# Refining a minibinder against a bacteriocin immunity protein

A phenylalanine caps the chain of our target, a bacteriocin immunity protein from Lacticaseibacillus, offering an aromatic ring at the tip of a loop. The site also spans neighboring helices and a cluster of basic residues.

Target sequence: MPKDTDYYQHISQLVSTALNDPDIAADQHLVALLRKVDAAAADNQKFYDDRRKFQPTVSLYALEHHNKVPAELLDLLKYVDTPNSWSGF

Starting binder, 92 residues: SYVDEAIRELKELLNAIRSGRLSDPAEIRSRLARAFRVLMRSSSPAAKYILRYAKGGINFLDALARAGYATDDDLDLIMRFLEKEIKILENN

This is the structural model for those sequences.
Amino acid sequence: MPKDTDYYQHISQLVSTALNDPDIAADQHLVALLRKVDAAAADNQKFYDDRRKFQPTVSLYALEHHNKVPAELLDLLKYVDTPNSWSGF
Amino acid sequence: SYVDEAIRELKELLNAIRSGRLSDPAEIRSRLARAFRVLMRSSSPAAKYILRYAKGGINFLDALARAGYATDDDLDLIMRFLEKEIKILENN
């Protein structure tokens, strides 16, 4: 069952679903990141979010939309690789 | 109040970034973290709501600091984040 193609097809479907949402499509930062995720998936790769930009972009969407985040964005957070994080303040 | 103090710090940070006086992500991280530490002293529902999302923003700035610079798009995202946080705090 570790079919790389099925795994990346699922990621691409999540991106396609997200981009059909007009509120998501209006968010330039979110669209840019989603397109990077889709491009990586088309190449059978996980998107490596080395700048850790995806989570704060989704957080800002949540702040702007009364804490309502579409399920496909939450699912996509699981499919993005990030570097090890330190987050003390 | 702690909220008013945090608003002032966030506005000063936003103005520094907008004007081009500040683009170093390590310094931006430092000033944002300070504003969040001030907010942590407040029981305001607005402060609690904003702090729920604080970790993602700090992690982003930490990654930019490792890279050694922020792009214009990174700075746009930071400014958009600051603008929304200020608006939320001012409305409560």

Initially, binder helix 2 meets that terminal residue, target F89, while helices 3 and 4 lie against the target's basic R51, R52 and K53 and nonpolar P56, L60 and L63. Each variant applies one or more swaps to the running best and is compared with it. All structures and outcomes here are model predictions, untested by experiment.

## F60->H + D74->E + L77->P

If the binder takes on F60->H + D74->E + L77->P, its engagement with the target will likely be severely impaired. No reliable complex emerges. In the starting design, binder F60 rests on target R52, K53 and P56, binder D74 forms salt bridges with target R51 and K53, and binder L77 covers target H29 and K53. Proline lacks the backbone NH a helix needs, making it a plausible but unproven culprit.

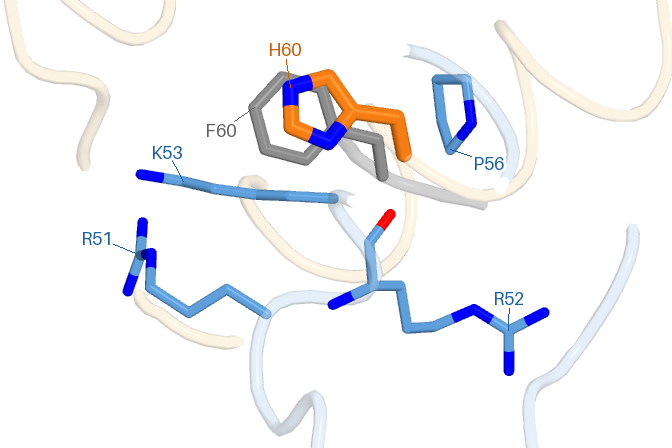
Binder F60->H, old side chain gray and new orange, with target R51, R52, K53 and P56 in blue. Throughout, dashed lines are the polar contacts of just the one model drawn; only those that persist from model to model count as bonds in the text.

## T71->S + D76->K + R80->W

This variant's affinity probably sinks far below the running best, and its pose is uncertain. Binder T71 and D76 only graze the target, but R80 pairs with target D27 and E64, hydrogen bonds to H29 and leans on L60. Tryptophan cannot replace those charge pairings, which may explain the drop.

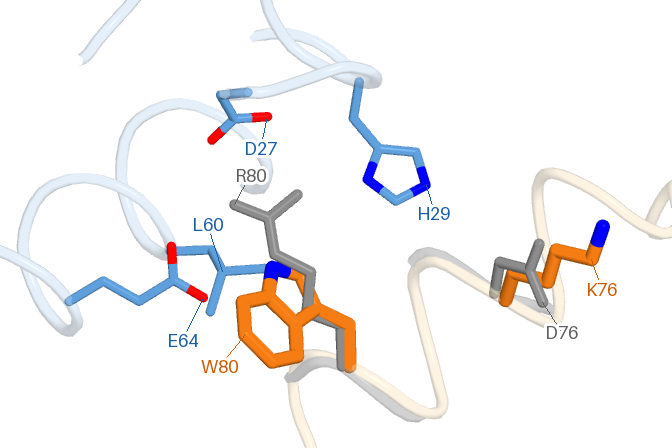
Binder R80->W + D76->K, overlaid on the earlier pose, with target D27, H29, L60 and E64.

## V38->A + G56->P

For binding to the target, V38->A + G56->P is predicted to be beneficial, and both swaps carry forward. Position 38, in helix 2, makes no lasting contact either way. In helix 3, glycine hardly reaches the target, whereas the new proline nestles against target Q55, P56 and S59. Binder Y49 also gains a hydrogen bond to the backbone of target A62. The added ring may fill a gap, though its effect is not isolated.

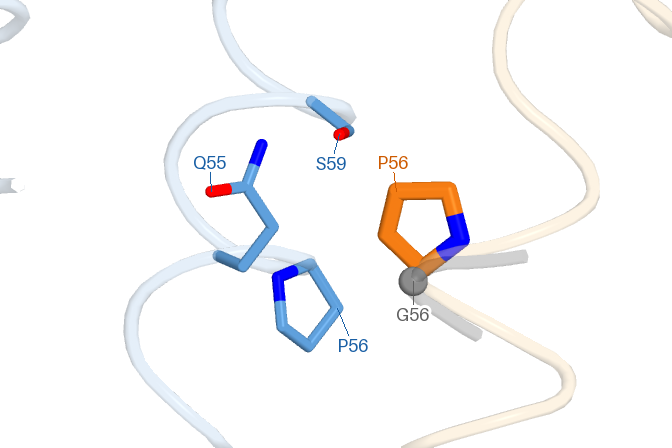
Binder G56->P with target Q55, P56 and S59.

## D62->M + D74->Q + L77->S

D62->M + D74->Q + L77->S likely disfavors complex formation strongly, leaving no dependable pose. Binder D62 only brushes target W86. In helix 4, however, glutamine removes the charge facing target R51 and K53, and serine removes nonpolar bulk against H29 and K53. Either loss could matter.

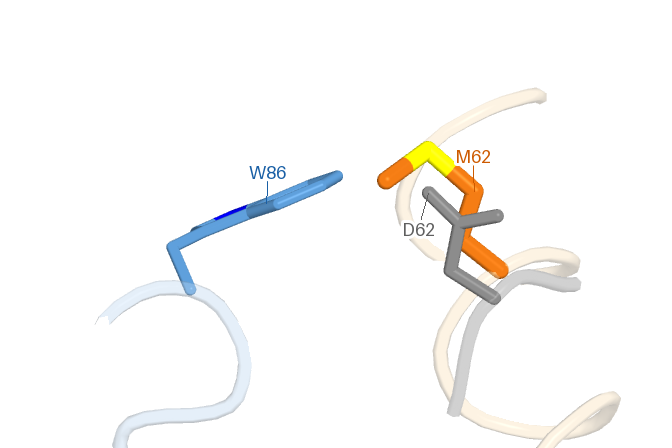
Binder D62->M, overlaid on the earlier pose, with target W86.

## K84->A

With K84->A, predicted binding is stronger than that of the running best, so the alanine stays. The helix 4 lysine lies across target L60, L63 and E64, which alanine scarcely reaches, and binder Y53 now settles against target N67. Lost contact does not explain a gain. Perhaps alanine stabilizes the helix or avoids confining a flexible, charged chain beside leucines.

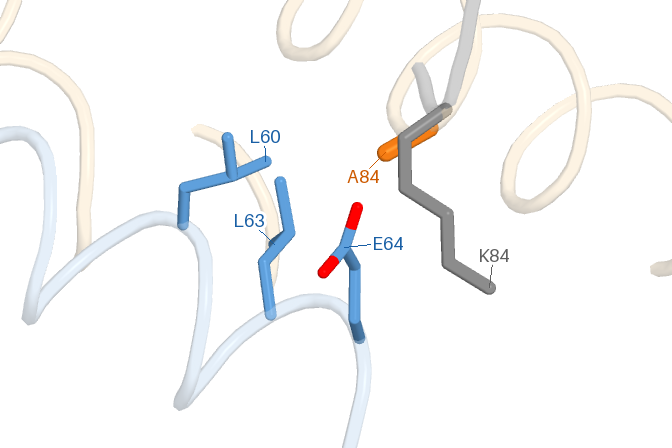
Binder K84->A with target L60, L63 and E64.

## D62->T + L77->F + A84->P

The computed verdict on D62->T + L77->F + A84->P is strongly detrimental. Position 62 stays clear of the target. Binder F77 trades target H29 for P56 while keeping K53, and binder P84 presses on target L60 and E64. Salt bridges from binder D73 to target K53 and binder R80 to target E64 disappear, suggesting that the larger ring or the proline disturbs helix 4.

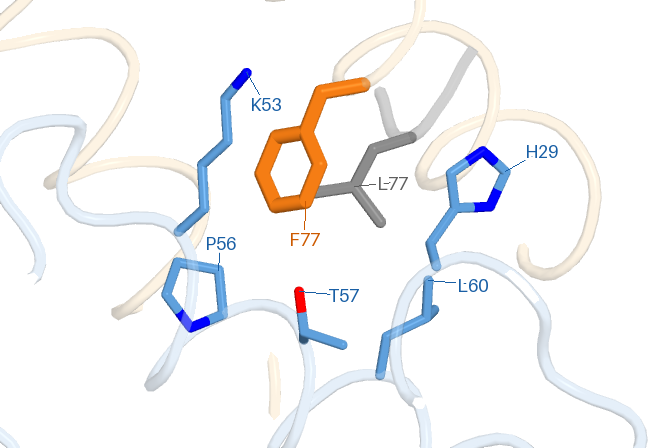
Binder L77->F with target H29, K53, P56, T57 and L60.

## Y49->E + A67->K + D76->L + F81->H

If the binder adopts Y49->E + A67->K + D76->L + F81->H, its engagement will likely be enhanced, and this becomes the running best. Binder H81 keeps phenylalanine's packing on target P56 and L60 and adds a hydrogen bond to that proline's backbone, something phenylalanine's ring cannot do. Binder E49 gives up target A62 and L63 but still bonds to N67.

Other changes look less helpful: binder K67 brings positive charge near target R51, and binder L76 drops hydrogen bonds to target Q28 and H29, although binder D73 now bonds to H29. No single swap can take the credit.

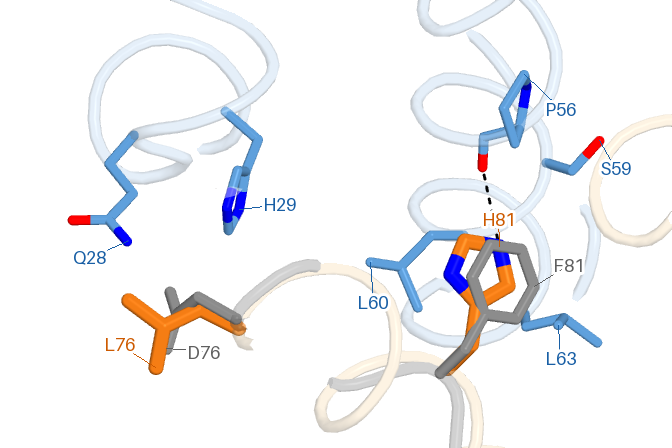
Binder F81->H + D76->L with target Q28, H29, P56, S59, L60 and L63.

## P56->A + F60->Y + E85->R

This variant's affinity probably falls well short of the running best. Binder A56 loses the proline's fit against target Q55 and P56, and binder Y60 keeps target P56 but loses K53. Binder R85 gains contact with target L63, yet binder E49 and Y53 each lose a contact with target N67. Helix 3 may simply sit less snugly.

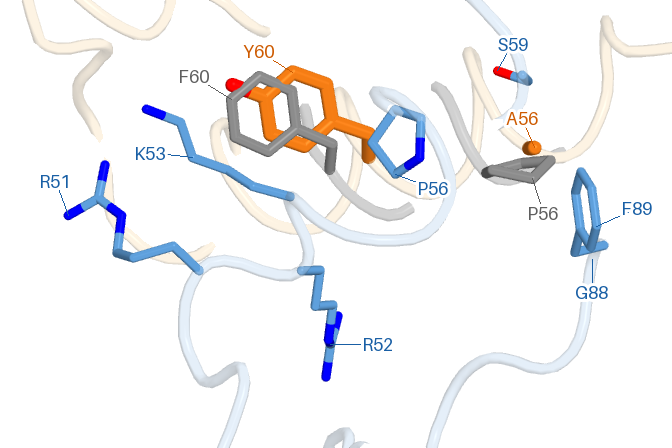
Binder F60->Y + P56->A with target R51, R52, K53, P56, S59, G88 and F89.

## Y53->L

Y53->L is expected to be beneficial for binding, and the leucine is kept. This helix 3 position retains its packing on target A62 and L63, exchanging tyrosine's hydrogen bond to target N67 for a backbone bond to S59. Binder P56, F60 and L77 gain contact with target S59, R52 and P56, respectively, while some contacts elsewhere fade. A smaller nonpolar side chain plausibly lets the helices seat better.

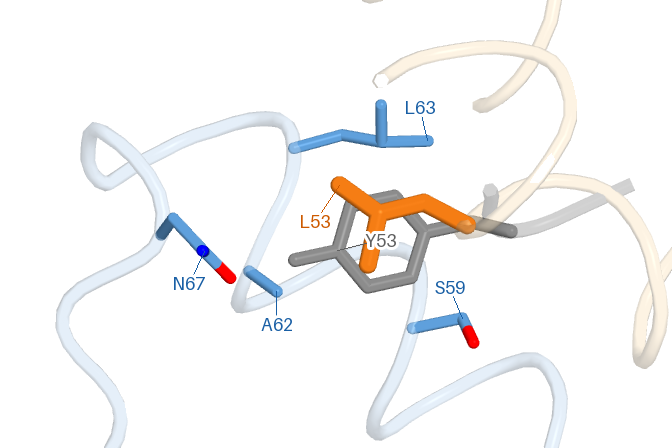
Binder Y53->L with target S59, A62, L63 and N67.

## R66->P + L77->S + I88->L

R66->P + L77->S + I88->L likely works heavily against complex formation, and no trustworthy pose results. Binder R66 only skims target W86 and G88, but proline could distort helix 3. Serine would shrink binder L77's nonpolar contact with target P56, while I88->L reshapes a side chain resting on target L63. These effects cannot be separated.

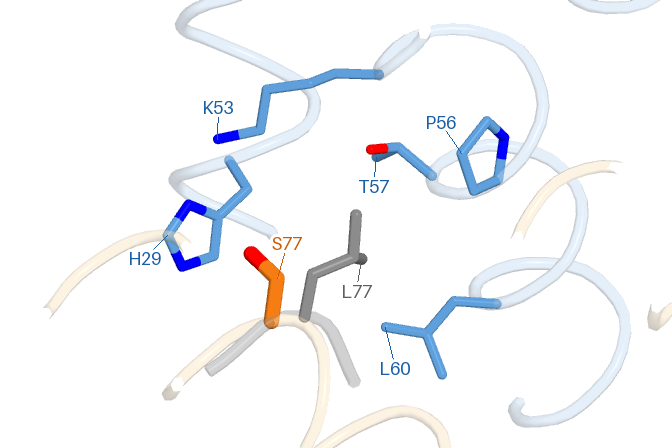
Binder L77->S with target H29, K53, P56, T57 and L60.

## F60->Q + L76->D

Modelled binding of the F60->Q + L76->D variant is about on par with the running best, which stays unchanged. Binder Q60 keeps target R52 and P56, loses K53 and hydrogen bonds to the backbone of R51. Binder D76 bonds to target H29, where leucine makes no stable contact. These polar gains may be offset as binder P56 and L77 lose packing on target S59 and P56, respectively.

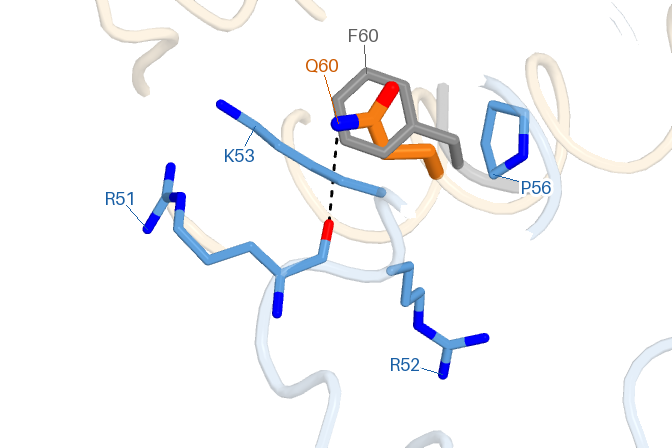
Binder F60->Q with target R51, R52, K53 and P56.

## F60->Q + A63->I + L76->D

The predicted verdict on F60->Q + A63->I + L76->D is beneficial, and all three swaps carry forward. Binder Q60 again lies on target R52 and P56, and binder D76 bonds to target H29. In helix 3, alanine reaches only target R52, whereas isoleucine also reaches P83 and S85. Binder F36, M40 and K55 gain packing on target F89.

Because the other two swaps are neutral as a pair, the comparison credits A63->I in this setting. Its branched side chain may bridge the target's basic cluster and terminal loop.

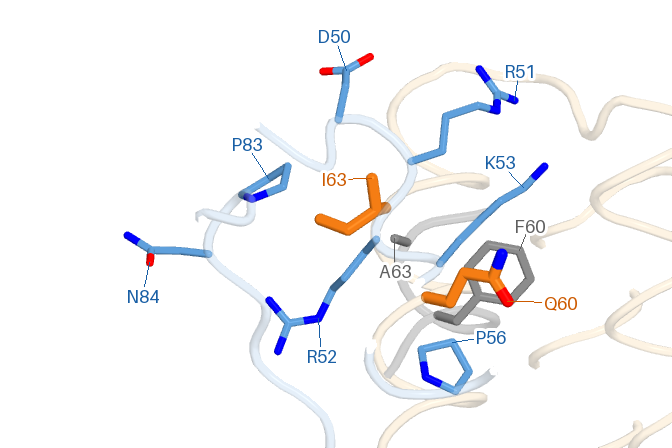
Binder F60->Q + A63->I with target D50, R51, R52, K53, P56, P83 and N84.

## A33->W + R37->W + L77->W

If the binder takes on A33->W + R37->W + L77->W, its engagement will likely suffer greatly. No convincing pose is found. Binder A33 and R37 sit by target F89, and binder L77 fits against target H29 and P56. Tryptophans may overcrowd both patches.

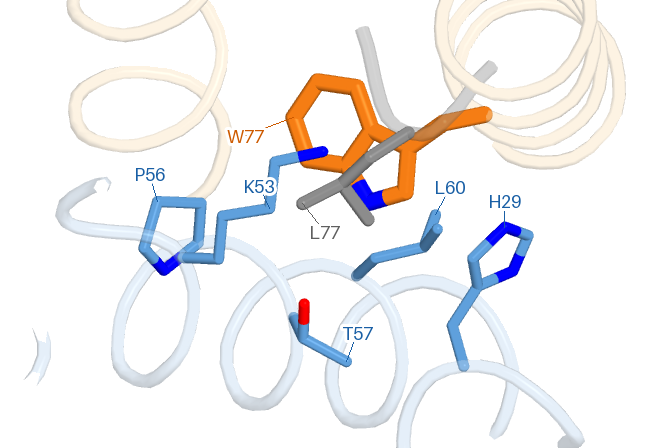
Binder L77->W with target H29, K53, P56, T57 and L60.

## F36->V + I50->L

This variant's affinity probably drops below the running best. Binder V36 still meets target F89, but offers less surface than an aromatic ring. Position 50 loses its faint contact with target L63, and binder D73 loses its hydrogen bond to target H29. Thinner packing around F89 is a reasonable explanation, though the binder's own core could also be affected.

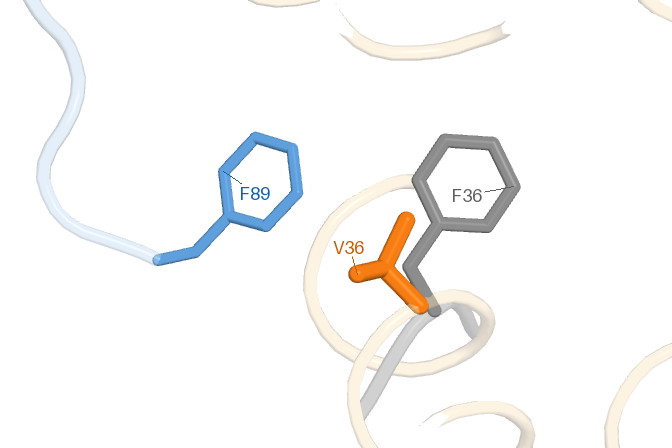
Binder F36->V with target F89.

## E49->K + L64->I + R80->V

For binding, E49->K + L64->I + R80->V is predicted to be highly detrimental, with no well-defined complex. Binder E49 hydrogen bonds to target N67, and binder L64 has only marginal contact with target R51. Valine, like tryptophan earlier, cannot reproduce binder R80's salt bridges to target D27 and E64, reinforcing the suspicion that arginine matters here.

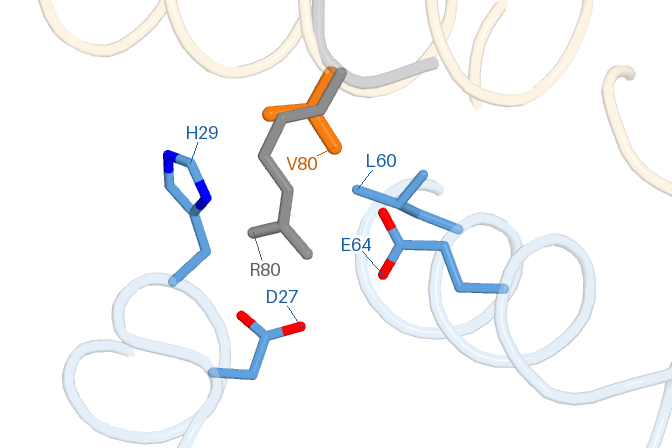
Binder R80->V, overlaid on the earlier pose, with target D27, H29, L60 and E64.

## K55->G + D74->E + D76->Q

K55->G + D74->E + D76->Q likely leaves complex formation about unaffected, and the swaps are not kept. Binder E74 holds the salt bridge to target R51 but loses K53. Binder G55 gives up target F89, and Q76 loses the hydrogen bond to target H29. New contacts from binder R29, A54 and N59 to the target's terminal loop may compensate. Glutamate's acceptability here suggests it was not the main problem alongside F60->H + L77->P.

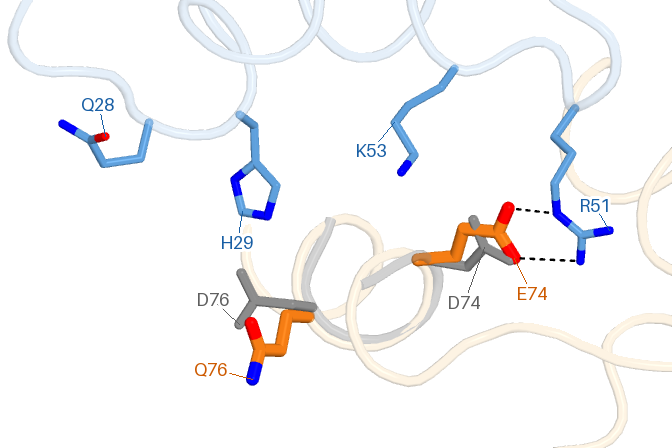
Binder D74->E + D76->Q with target Q28, H29, R51 and K53.

## What this target wants

The overall best is the F60->Q + A63->I + L76->D variant, predicted to bind far better than the start. It also carries V38->A, Y49->E, Y53->L, G56->P, A67->K, F81->H and K84->A, while position 76 is back to its original aspartate.

Final sequence: SYVDEAIRELKELLNAIRSGRLSDPAEIRSRLARAFRALMRSSSPAAKEILRLAKPGINQLDILARKGYATDDDLDLIMRHLEAEIKILENN

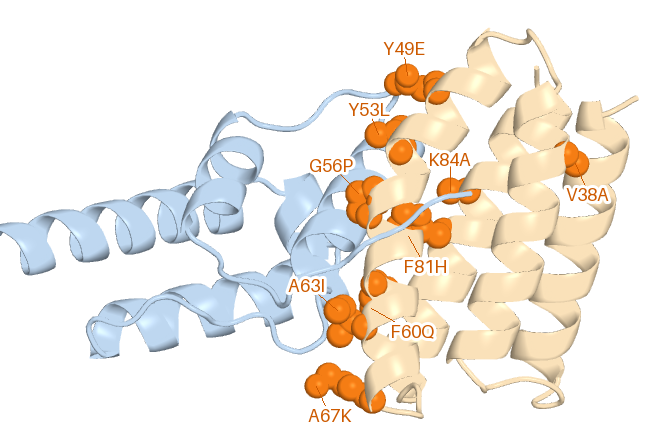
The final complex, target pale blue and binder pale orange, with side chains changed from the start as orange spheres.

The predictions favor well-fitted nonpolar side chains framed by complementary charges. Binder F36, R37, M40 and I58 surround target F89. Along the target's helices, the favored binder has leucine at 53 and 77, proline at 56 and a hydrogen-bonding histidine at 81. Single-swap comparisons give the clearest support to L53, a small alanine at 84 and isoleucine at 63, which reaches target P83 and S85.

For charge, the predictions favor an acid at binder 74 facing target R51, binder D73 near target H29 and K53, and binder R80 pairing with target D27 and E64. Positions 60 and 76 appear more flexible.

They argue against replacing binder L77 or R80, shrinking F36, crowding the interface with tryptophans, or adding helix prolines at 66, 77 or 84. Each of these warnings comes from combined swaps, so it remains an inference.